# Antibody Fv designs against an insect cyclin-B3

The binder, an antibody Fv, covered a largely helical surface of G2/mitotic-specific cyclin-B3 from Neoptera, where a row of arginines lay beside hydrophobic side chains and neighbouring loops. All structures and mutation effects were obtained by computation, and none was measured experimentally.

Target sequence: MEINLLKVCDFDLGIPLSYRFLRRYARCAKVTMPVLTLARYILEYSLMDYATVSILDSKLAAASLYLALQMKKIGGWNETLQFYSGYRLEHIMSTVHLLNNGLHRKPREQLSTVRNKYSHKIFFEVAKTPLITNELLKP

Starting design: VH: QVQLVQSGAEVKKPGASVKVSCKASGYTFTSYIIQWVRQAPGQGLEWMGEIDPKLDDTEYTENFKDRVTMTRDTSTSTVYMELSSLRSEDTAVYYCARLGLISLEFPYLDVWGQGTLVTVSS VL: DIQMTQSPSSLSASVGDRVTITCGASENIGVFVNWYQQKPGKAPKLLIYGASILEDGVPSRFSGSGSGTDFTLTISSLQPEDFATYYCQNSYTPTGTFGQGTKVEIK

Structure prediction before any mutation:
Amino acid sequence: MEINLLKVCDFDLGIPLSYRFLRRYARCAKVTMPVLTLARYILEYSLMDYATVSILDSKLAAASLYLALQMKKIGGWNETLQFYSGYRLEHIMSTVHLLNNGLHRKPREQLSTVRNKYSHKIFFEVAKTPLITNELLKP
Amino acid sequence: QVQLVQSGAEVKKPGASVKVSCKASGYTFTSYIIQWVRQAPGQGLEWMGEIDPKLDDTEYTENFKDRVTMTRDTSTSTVYMELSSLRSEDTAVYYCARLGLISLEFPYLDVWGQGTLVTVSS
Amino acid sequence: DIQMTQSPSSLSASVGDRVTITCGASENIGVFVNWYQQKPGKAPKLLIYGASILEDGVPSRFSGSGSGTDFTLTISSLQPEDFATYYCQNSYTPTGTFGQGTKVEIK
């Protein structure tokens, strides 16, 4: 049902560059699909926010992954992620805060569609993951 | 028409190397990841690895990590898979395939090359 | 790596039979399973993704079910063109491991 709707809306424009960076980082850090799906939700959610328009795809991907790791209480930004992404944690933290602030705001109509998509069990219900405060996001 | 066209069959001796080419056409080459899958006679499918032609980024399964190299040439829209130190059990059909993504969430191999038979015999 | 174990390895069936093939994953992979059909001398063809969703152009006699570690492909009424080998594939991790295959043969 929901999958058929998503398929109808899909455009075959190749795999987006930000997702390819995210997939690379996730592969190198051996991240499982639930964590990757949460990171992807955060990334897709962020692309609806004009404030992210000037941020590099690689940085958005790195920040999305870090926020996902923190929300799942799995870990931080280790040497493997620093090596493969080229970002130290302090380099991405302002972007992480921006993404987290976006998750805390009341969803607009466009964001409700993204949130509804990622609330389904086929996406591990990642949109229902408890939010984390910026104070708990340790550098 | 989206196509992957592979190089022809090869006969090799044990210890040699083989390099199979896979030429893409009908789509933007650097917008998709290419994976390699092999199938020994009468056997199932075995995932070997992948290459992202935009990022020039590769990943190989543990079984092949020490013997396989995947490369690409963006000017000819071609990926290459080179397998070294060949053994008789490397006799197989080698497929290249494009990684598709339905609804940005469901990866699958959407376009396959015709396969390249590599025979390793003494 | 996640291991995918198919059962049975082969089966014989007649046209019109209901055929069921199972696939077990070594760990919870949600619904991230693809099913492919392969005929002799041909590359595999996608039938089902997301455990249960039919690819466009695939006949409705094919269905998929399951989540977690146990998955099933069902052919409700086997047709002559369905005699082939079927593979499940993990799509939960970037390393997309395949099951061993199930060969469906004419009885």
């Amino acid at each position: 049902m929901e999958i058929n709707l998503l398929k109808v809306c899909d455009f075959d424009l190749g795999i987006p560059l930000s997702y390819r960076f995210l997939r690379r980082y996730a592969r190198c850090a051996k991240v499982t699909m639930p964590v990757l799906t949460l990171a992807r939700y955060i990334l897709e959610y962020s692309l609806m926010d004009y404030a992210t328009v000037s941020i590099l795809d690689s940085k958005l991907a790195a920040a999305s992954l870090y926020l996902a790791l923190q929300m799942k209480k799995i870990g931080g930004w280790n040497e493997t992620l620093q090596f493969y992404s080229g970002y130290r944690l302090e380099h991405i933290m302002s972007t992480v805060h921006l993404l987290n602030n976006g998750l805390h705001r009341k969803p607009r109509e466009q964001l409700s569609t993204v949130r509804n998509k990622y609330s389904h069990k086929i996406f591990f219900e990642v949109a229902k993951t408890p939010l984390i405060t910026n104070e708990l996001l340790k550098p | 028409q989206v196509q992957l066209v592979q190089s022809g069959a090869e006969v090799k001796k044990p210890g040699a190397s083989v390099k199979v080419s896979c030429k893409a056409s009908g789509y933007t080459f650097t917008s998709y990841i290419i994976q390699w899958v092999r199938q020994a006679p009468g056997q199932g499918l075995e995932w070997m690895g992948e290459i992202d032609p935009k990022l020039d980024d590769t990943e190989y399964t543990e079984n092949f990590k020490d013997r396989v190299t995947m490369t690409r040439d963006t000017s000819t829209s071609t990926v290459y898979m080179e397998l070294s130190s060949l053994r008789s059990e490397d006799t197989a059909v080698y497929y290249c395939a494009r990684l598709g993504l339905i609804s940005l969430e469901f990866p699958y191999l959407d376009v396959w090359g015709q396969g390249t038979l590599v025979t390793v015999s003494s | 790596d996640i291991q995918m174990t198919q059962s049975p390895s082969s089966l014989s069936a007649s046209v019109g039979d209901r055929v069921t093939i199972t696939c077990g994953a070594s760990e919870n992979i949600g619904v991230f399973v693809n099913w492919y059909q392969q005929k002799p001398g041909k590359a595999p063809k996608l039938l089902i993704y997301g455990a249960s969703i039919l690819e466009d152009g695939v006949p409705s006699r094919f269905s998929g079910s399951g989540s977690g570690t146990d998955f099933t492909l069902t052919i409700s009424s086997l047709q002559p063109e369905d005699f082939a080998t079927y593979y499940c594939q993990n799509s939960y991790t970037p390393t997309g491991t395949f099951g061993q295959g199930t060969k469906v043969e004419i009885k």

Numbering runs sequentially along each chain and follows no antibody scheme. Binder residues are marked heavy or light. Each design was made from, and compared with, the best one so far, termed the baseline.

## Heavy D to I at position 57

Mutating D to I at heavy position 57, in CDR-H2, left predicted binding unchanged. The aspartate had formed salt bridges with target R24 and R27, whereas isoleucine only rested against R24. Heavy E59 gained a bridge to R24, which may have compensated. The starting design remained the baseline.

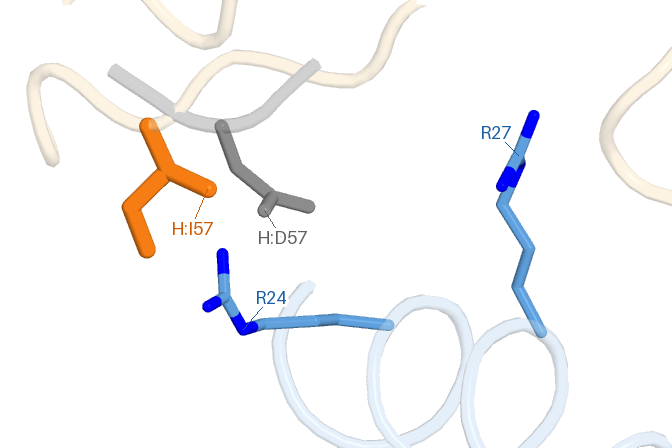
Heavy D to I at position 57 is shown near target R24 and R27, with the old side chain gray, the new one orange and target residues blue. The close-ups each come from a single predicted structure, whose polar contacts are dashed; only those that persist from model to model count as bonds in the text.

## Heavy I to V at position 102 and L to G at position 104

Two CDR-H3 mutations, I to V at heavy position 102 and L to G at 104, had no appreciable effect on predicted affinity. Heavy I102 had lacked a steady contact, and valine only grazed target K7. Glycine gave up the leucine's packing on target P16 and its backbone hydrogen bond to R40, suggesting that these had contributed little. Neither mutation was kept.

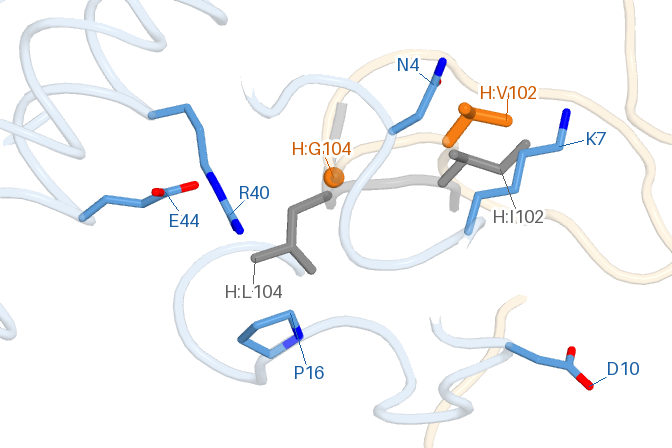
Heavy I to V at position 102 and L to G at 104 are shown with target K7, P16, R40 and E44.

## Light P to D at position 94

Predicted binding stayed level with P to D at light position 94, in CDR-L3. Proline's packing against target R27 was exchanged for a salt bridge with R23, apparently an even trade. The proline was retained.

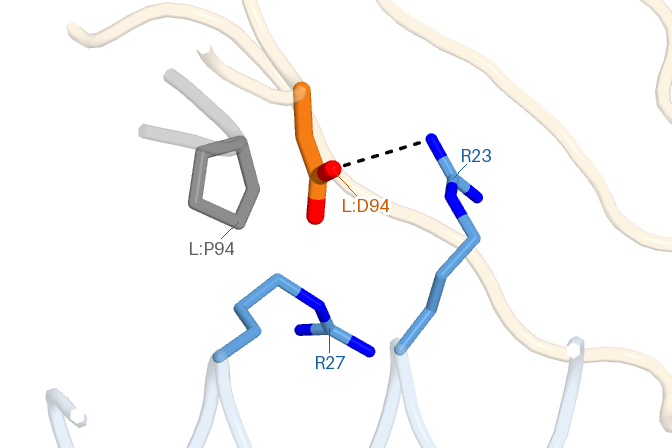
Light P to D at position 94 is shown with target R23 and R27.

## Heavy L to S at position 99 and F to D at position 106

With L to S at heavy position 99 and F to D at 106, predicted affinity fell sharply. No reliable binding pose emerged, although the original CDR-H3 residues had made only glancing contacts, heavy L99 with target I15 and R23 and heavy F106 with target I122. One or both may have supported the loop's shape. The pair was discarded.

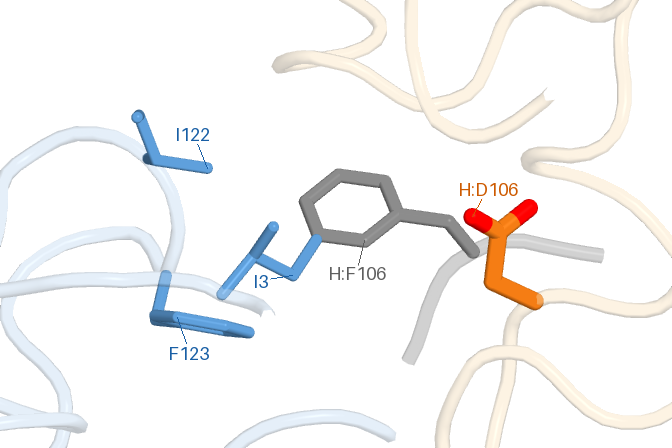
Heavy F to D at position 106 is shown with target I3, I122 and F123.

## Heavy T to D at position 58

T to D at heavy position 58, in CDR-H2, made no difference to predicted binding. Both residues only brushed target R27, so the added charge found no salt bridge. The baseline stood.

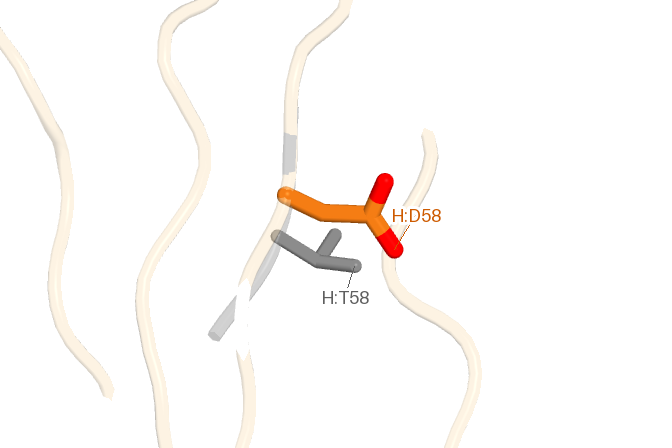
Heavy T to D at position 58 is shown, with no target residue near enough to draw.

## Heavy Y to F at position 32 and P to E at position 107

Predicted affinity rose when Y to F at heavy position 32 was combined with P to E at heavy position 107. In CDR-H1, phenylalanine still lay against target G14 but lacked the tyrosine's hydrogen bonds to D12 and the G14 backbone. In CDR-H3, where proline had made no steady contact, glutamate formed a salt bridge with target R23 and a hydrogen bond to Y19. These probably outweighed the losses, which included the bridge from heavy E105 to target K117, although neither mutation was tested alone. This design became the baseline.

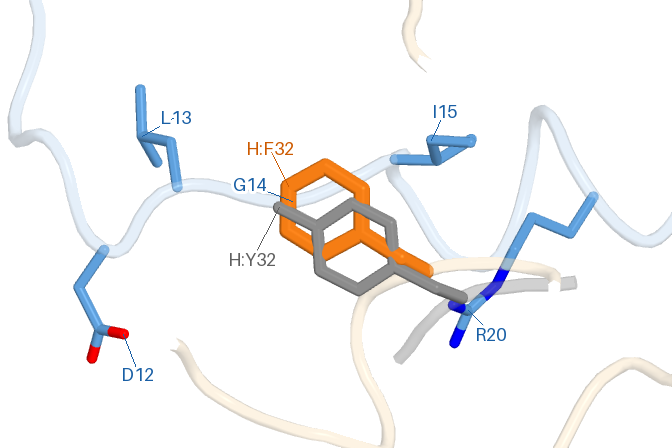
Heavy Y to F at position 32 is shown with target D12, G14 and I15.

## Heavy L to F at position 99 and L to I at position 104

L to F at heavy position 99, together with L to I at 104, reduced predicted binding. Heavy F99 pressed more closely on target I15 and R23, but heavy I33 and E107 lost their packing on R23, possibly through crowding. Isoleucine made a backbone hydrogen bond to target R40 but lost the leucine's contacts with P16, Y19 and E44. Both leucines were retained.

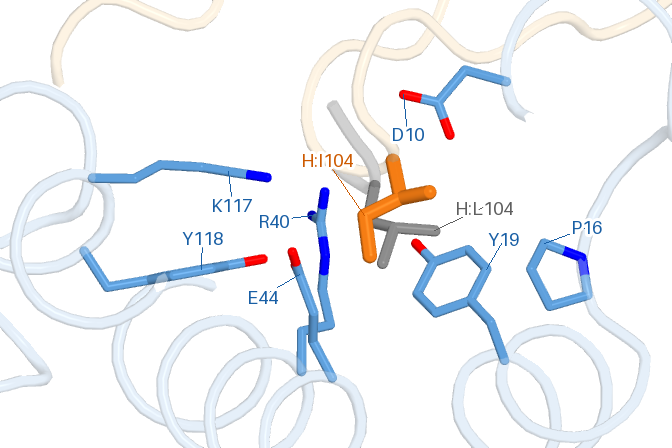
Heavy L to I at position 104 is shown with target P16, Y19, R40 and E44.

## Heavy F to Y at position 32 and light V to I at position 31

Reverting F to Y at heavy position 32 while mutating V to I at light position 31 left predicted affinity about the same. The tyrosine contacted target G14 and I15, and the CDR-L1 isoleucine met target I122 as valine had. This pointed to heavy E107 as the likelier source of the earlier gain. The baseline was kept.

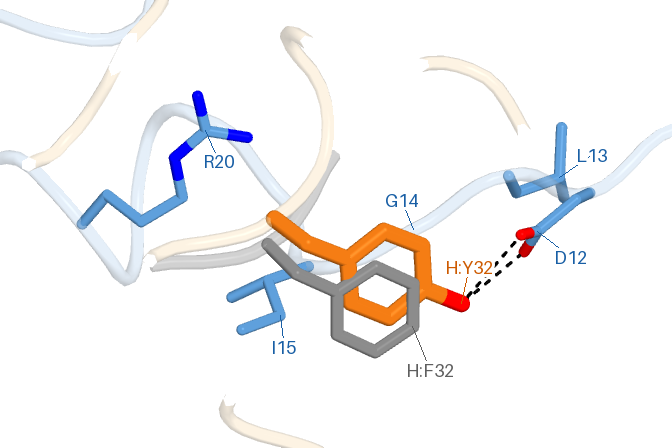
Heavy F to Y at position 32 is shown with target D12, G14 and I15.

## Heavy D to Q at position 52 and light Y to I at position 92

D to Q at heavy position 52 with Y to I at light position 92 greatly reduced predicted binding. The complex could not be modelled with confidence. Heavy D52, in CDR-H2, had formed a salt bridge with target R20, which neutral glutamine could not reproduce. Light Y92 had covered target M33 and F124 and hydrogen bonded to the M33 backbone. Either loss could have been responsible, and both mutations were dropped.

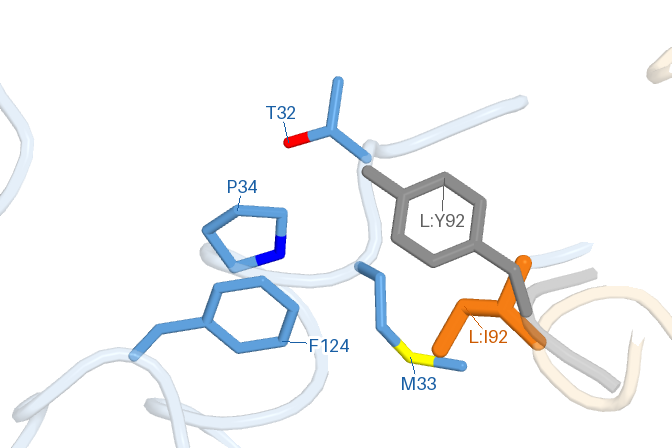
Light Y to I at position 92, laid onto the earlier design's pose, is shown with target M33 and F124.

## Heavy D to A at position 52 and D to E at position 57

Predicted affinity fell steeply with D to A at heavy position 52 and D to E at 57, and the pose was again uncertain. Alanine removed the charge facing target R20, while glutamate preserved the one that had faced R24 and R27. Because position 57 had earlier tolerated isoleucine, the loss of heavy D52 was the likelier cause. The baseline stood.

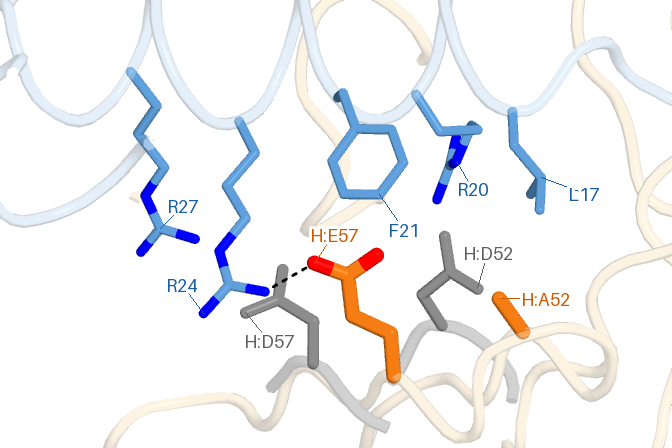
Heavy D to A at position 52 and D to E at 57 are shown with target R20, R24 and R27.

## Heavy F to P at position 32 and L to Y at position 101

The combination of F to P at heavy position 32 and L to Y at 101 lowered predicted affinity. Proline lost the contact with target G14, and the backbone hydrogen bond between heavy S31 and target I15 disappeared, perhaps because CDR-H1 was distorted. In CDR-H3, leucine had packed against target I15 and Y19, but tyrosine reached only I15. Neither mutation was carried forward.

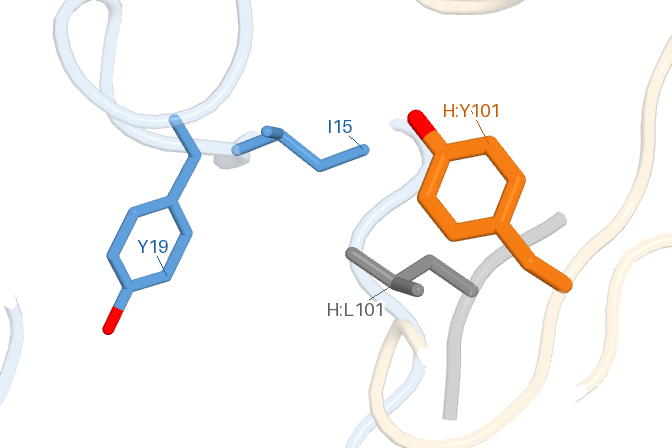
Heavy L to Y at position 101 is shown with target I15 and Y19.

## Heavy L to F at position 104

The single mutation L to F at heavy position 104 greatly improved predicted binding. Phenylalanine kept the leucine's contacts with target P16, Y19 and E44 and extended to R40, L43 and L47. The ring appeared to fill a largely nonpolar pocket that leucine had occupied only partly, consistent with the earlier tolerance of glycine. This design became the baseline.

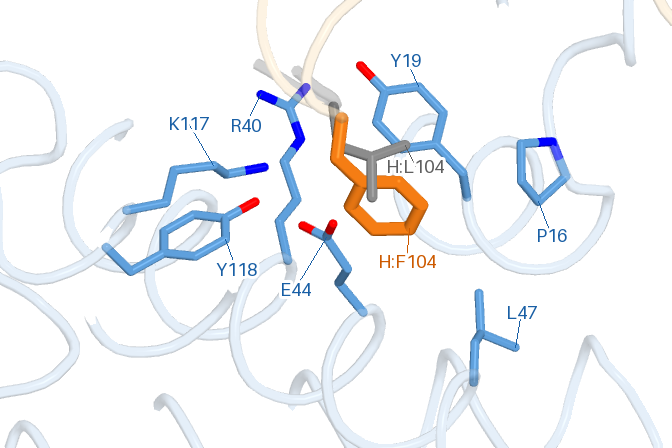
Heavy L to F at position 104 is shown with target P16, Y19, R40, E44 and L47.

## Heavy I to T at position 102 and E to R at position 105

Predicted binding was much reduced by I to T at heavy position 102 with E to R at 105. Threonine contacted target D10 where isoleucine had met L6. Arginine reached target Y19, M33 and L36, but replaced the glutamate's salt bridge to R40 with a like charge. Heavy F104 also lost its contacts with target Y19 and R40, suggesting that it had been displaced. The pair was discarded.

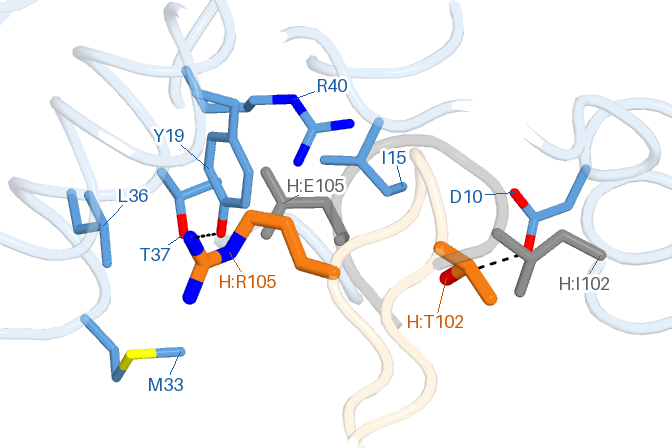
Heavy I to T at position 102 and E to R at 105 are shown with target D10, Y19, M33, L36 and R40.

## Heavy E to S at position 105 and light F to Y at position 32

E to S at heavy position 105, paired with F to Y at light position 32, improved predicted binding. Serine kept the contact with target F123 but gave up the salt bridge to R40 and the hydrogen bond to Y118. In CDR-L1, phenylalanine had skimmed target I122 and F123, and tyrosine also came loosely against M33, T37 and R40. The contacts did not clearly explain the gain. Both mutations entered the baseline.

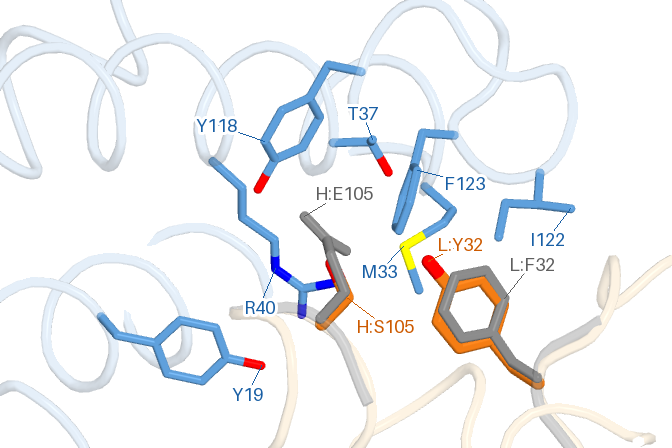
Heavy E to S at position 105 and light F to Y at 32 are shown with target M33, R40, Y118, I122 and F123.

## Heavy F to R at position 104 and F to Y at position 106

After F to R at heavy position 104 and F to Y at 106, predicted affinity fell markedly. Arginine formed a salt bridge with target E44 and a backbone hydrogen bond to R40 but lost the ring's extensive packing. Tyrosine lost the phenylalanine's contacts with target I3 and F123 and only grazed I122. The new polar bonds apparently could not replace the nonpolar contacts, and the baseline was kept.

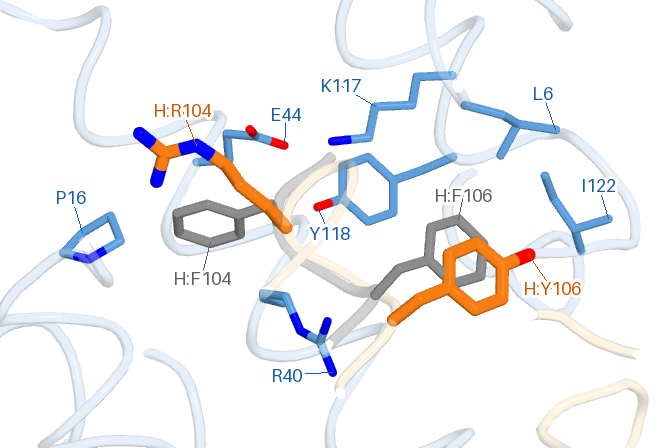
Heavy F to R at position 104 and F to Y at 106 are shown with target P16, R40, E44 and I122.

## Best design and target preferences

The best design carried heavy F32, F104, S105 and E107 and light Y32, and its predicted binding was greatly improved over the start.

Final design: VH: QVQLVQSGAEVKKPGASVKVSCKASGYTFTSFIIQWVRQAPGQGLEWMGEIDPKLDDTEYTENFKDRVTMTRDTSTSTVYMELSSLRSEDTAVYYCARLGLISFSFEYLDVWGQGTLVTVSS VL: DIQMTQSPSSLSASVGDRVTITCGASENIGVYVNWYQQKPGKAPKLLIYGASILEDGVPSRFSGSGSGTDFTLTISSLQPEDFATYYCQNSYTPTGTFGQGTKVEIK

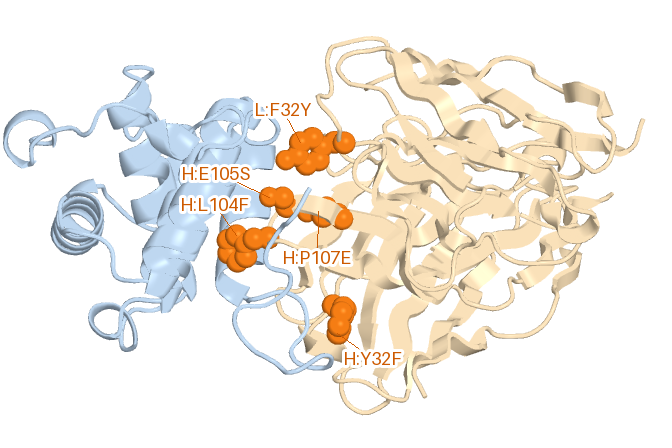
The final complex is shown with the target pale blue, the binder pale orange and side chains that differ from the start as orange spheres.

The predictions most clearly favored phenylalanine at heavy position 104, in the pocket lined by target P16, Y19, L43 and L47. They also favored acids facing the target's arginines, notably heavy D52 at R20 and E107 at R23, although both were changed only alongside other mutations. Heavy E50, D57 and E59 added salt bridges to R23, R24 and R27, but D57 was replaceable, and extra acids at heavy 58 or light 94 brought nothing.

The best design also kept an aromatic ring at heavy 32 against target G14, leucine at heavy 101 against I15 and Y19, phenylalanine at heavy 106 against I3 and F123, and tyrosine at light 92 against M33. A small serine sufficed at heavy 105. On the evidence of paired mutations, the predictions argued against arginine at heavy 104 or 105 near target R40, proline at heavy 32, replacing heavy L99 or F106, and removing the charge of heavy D52.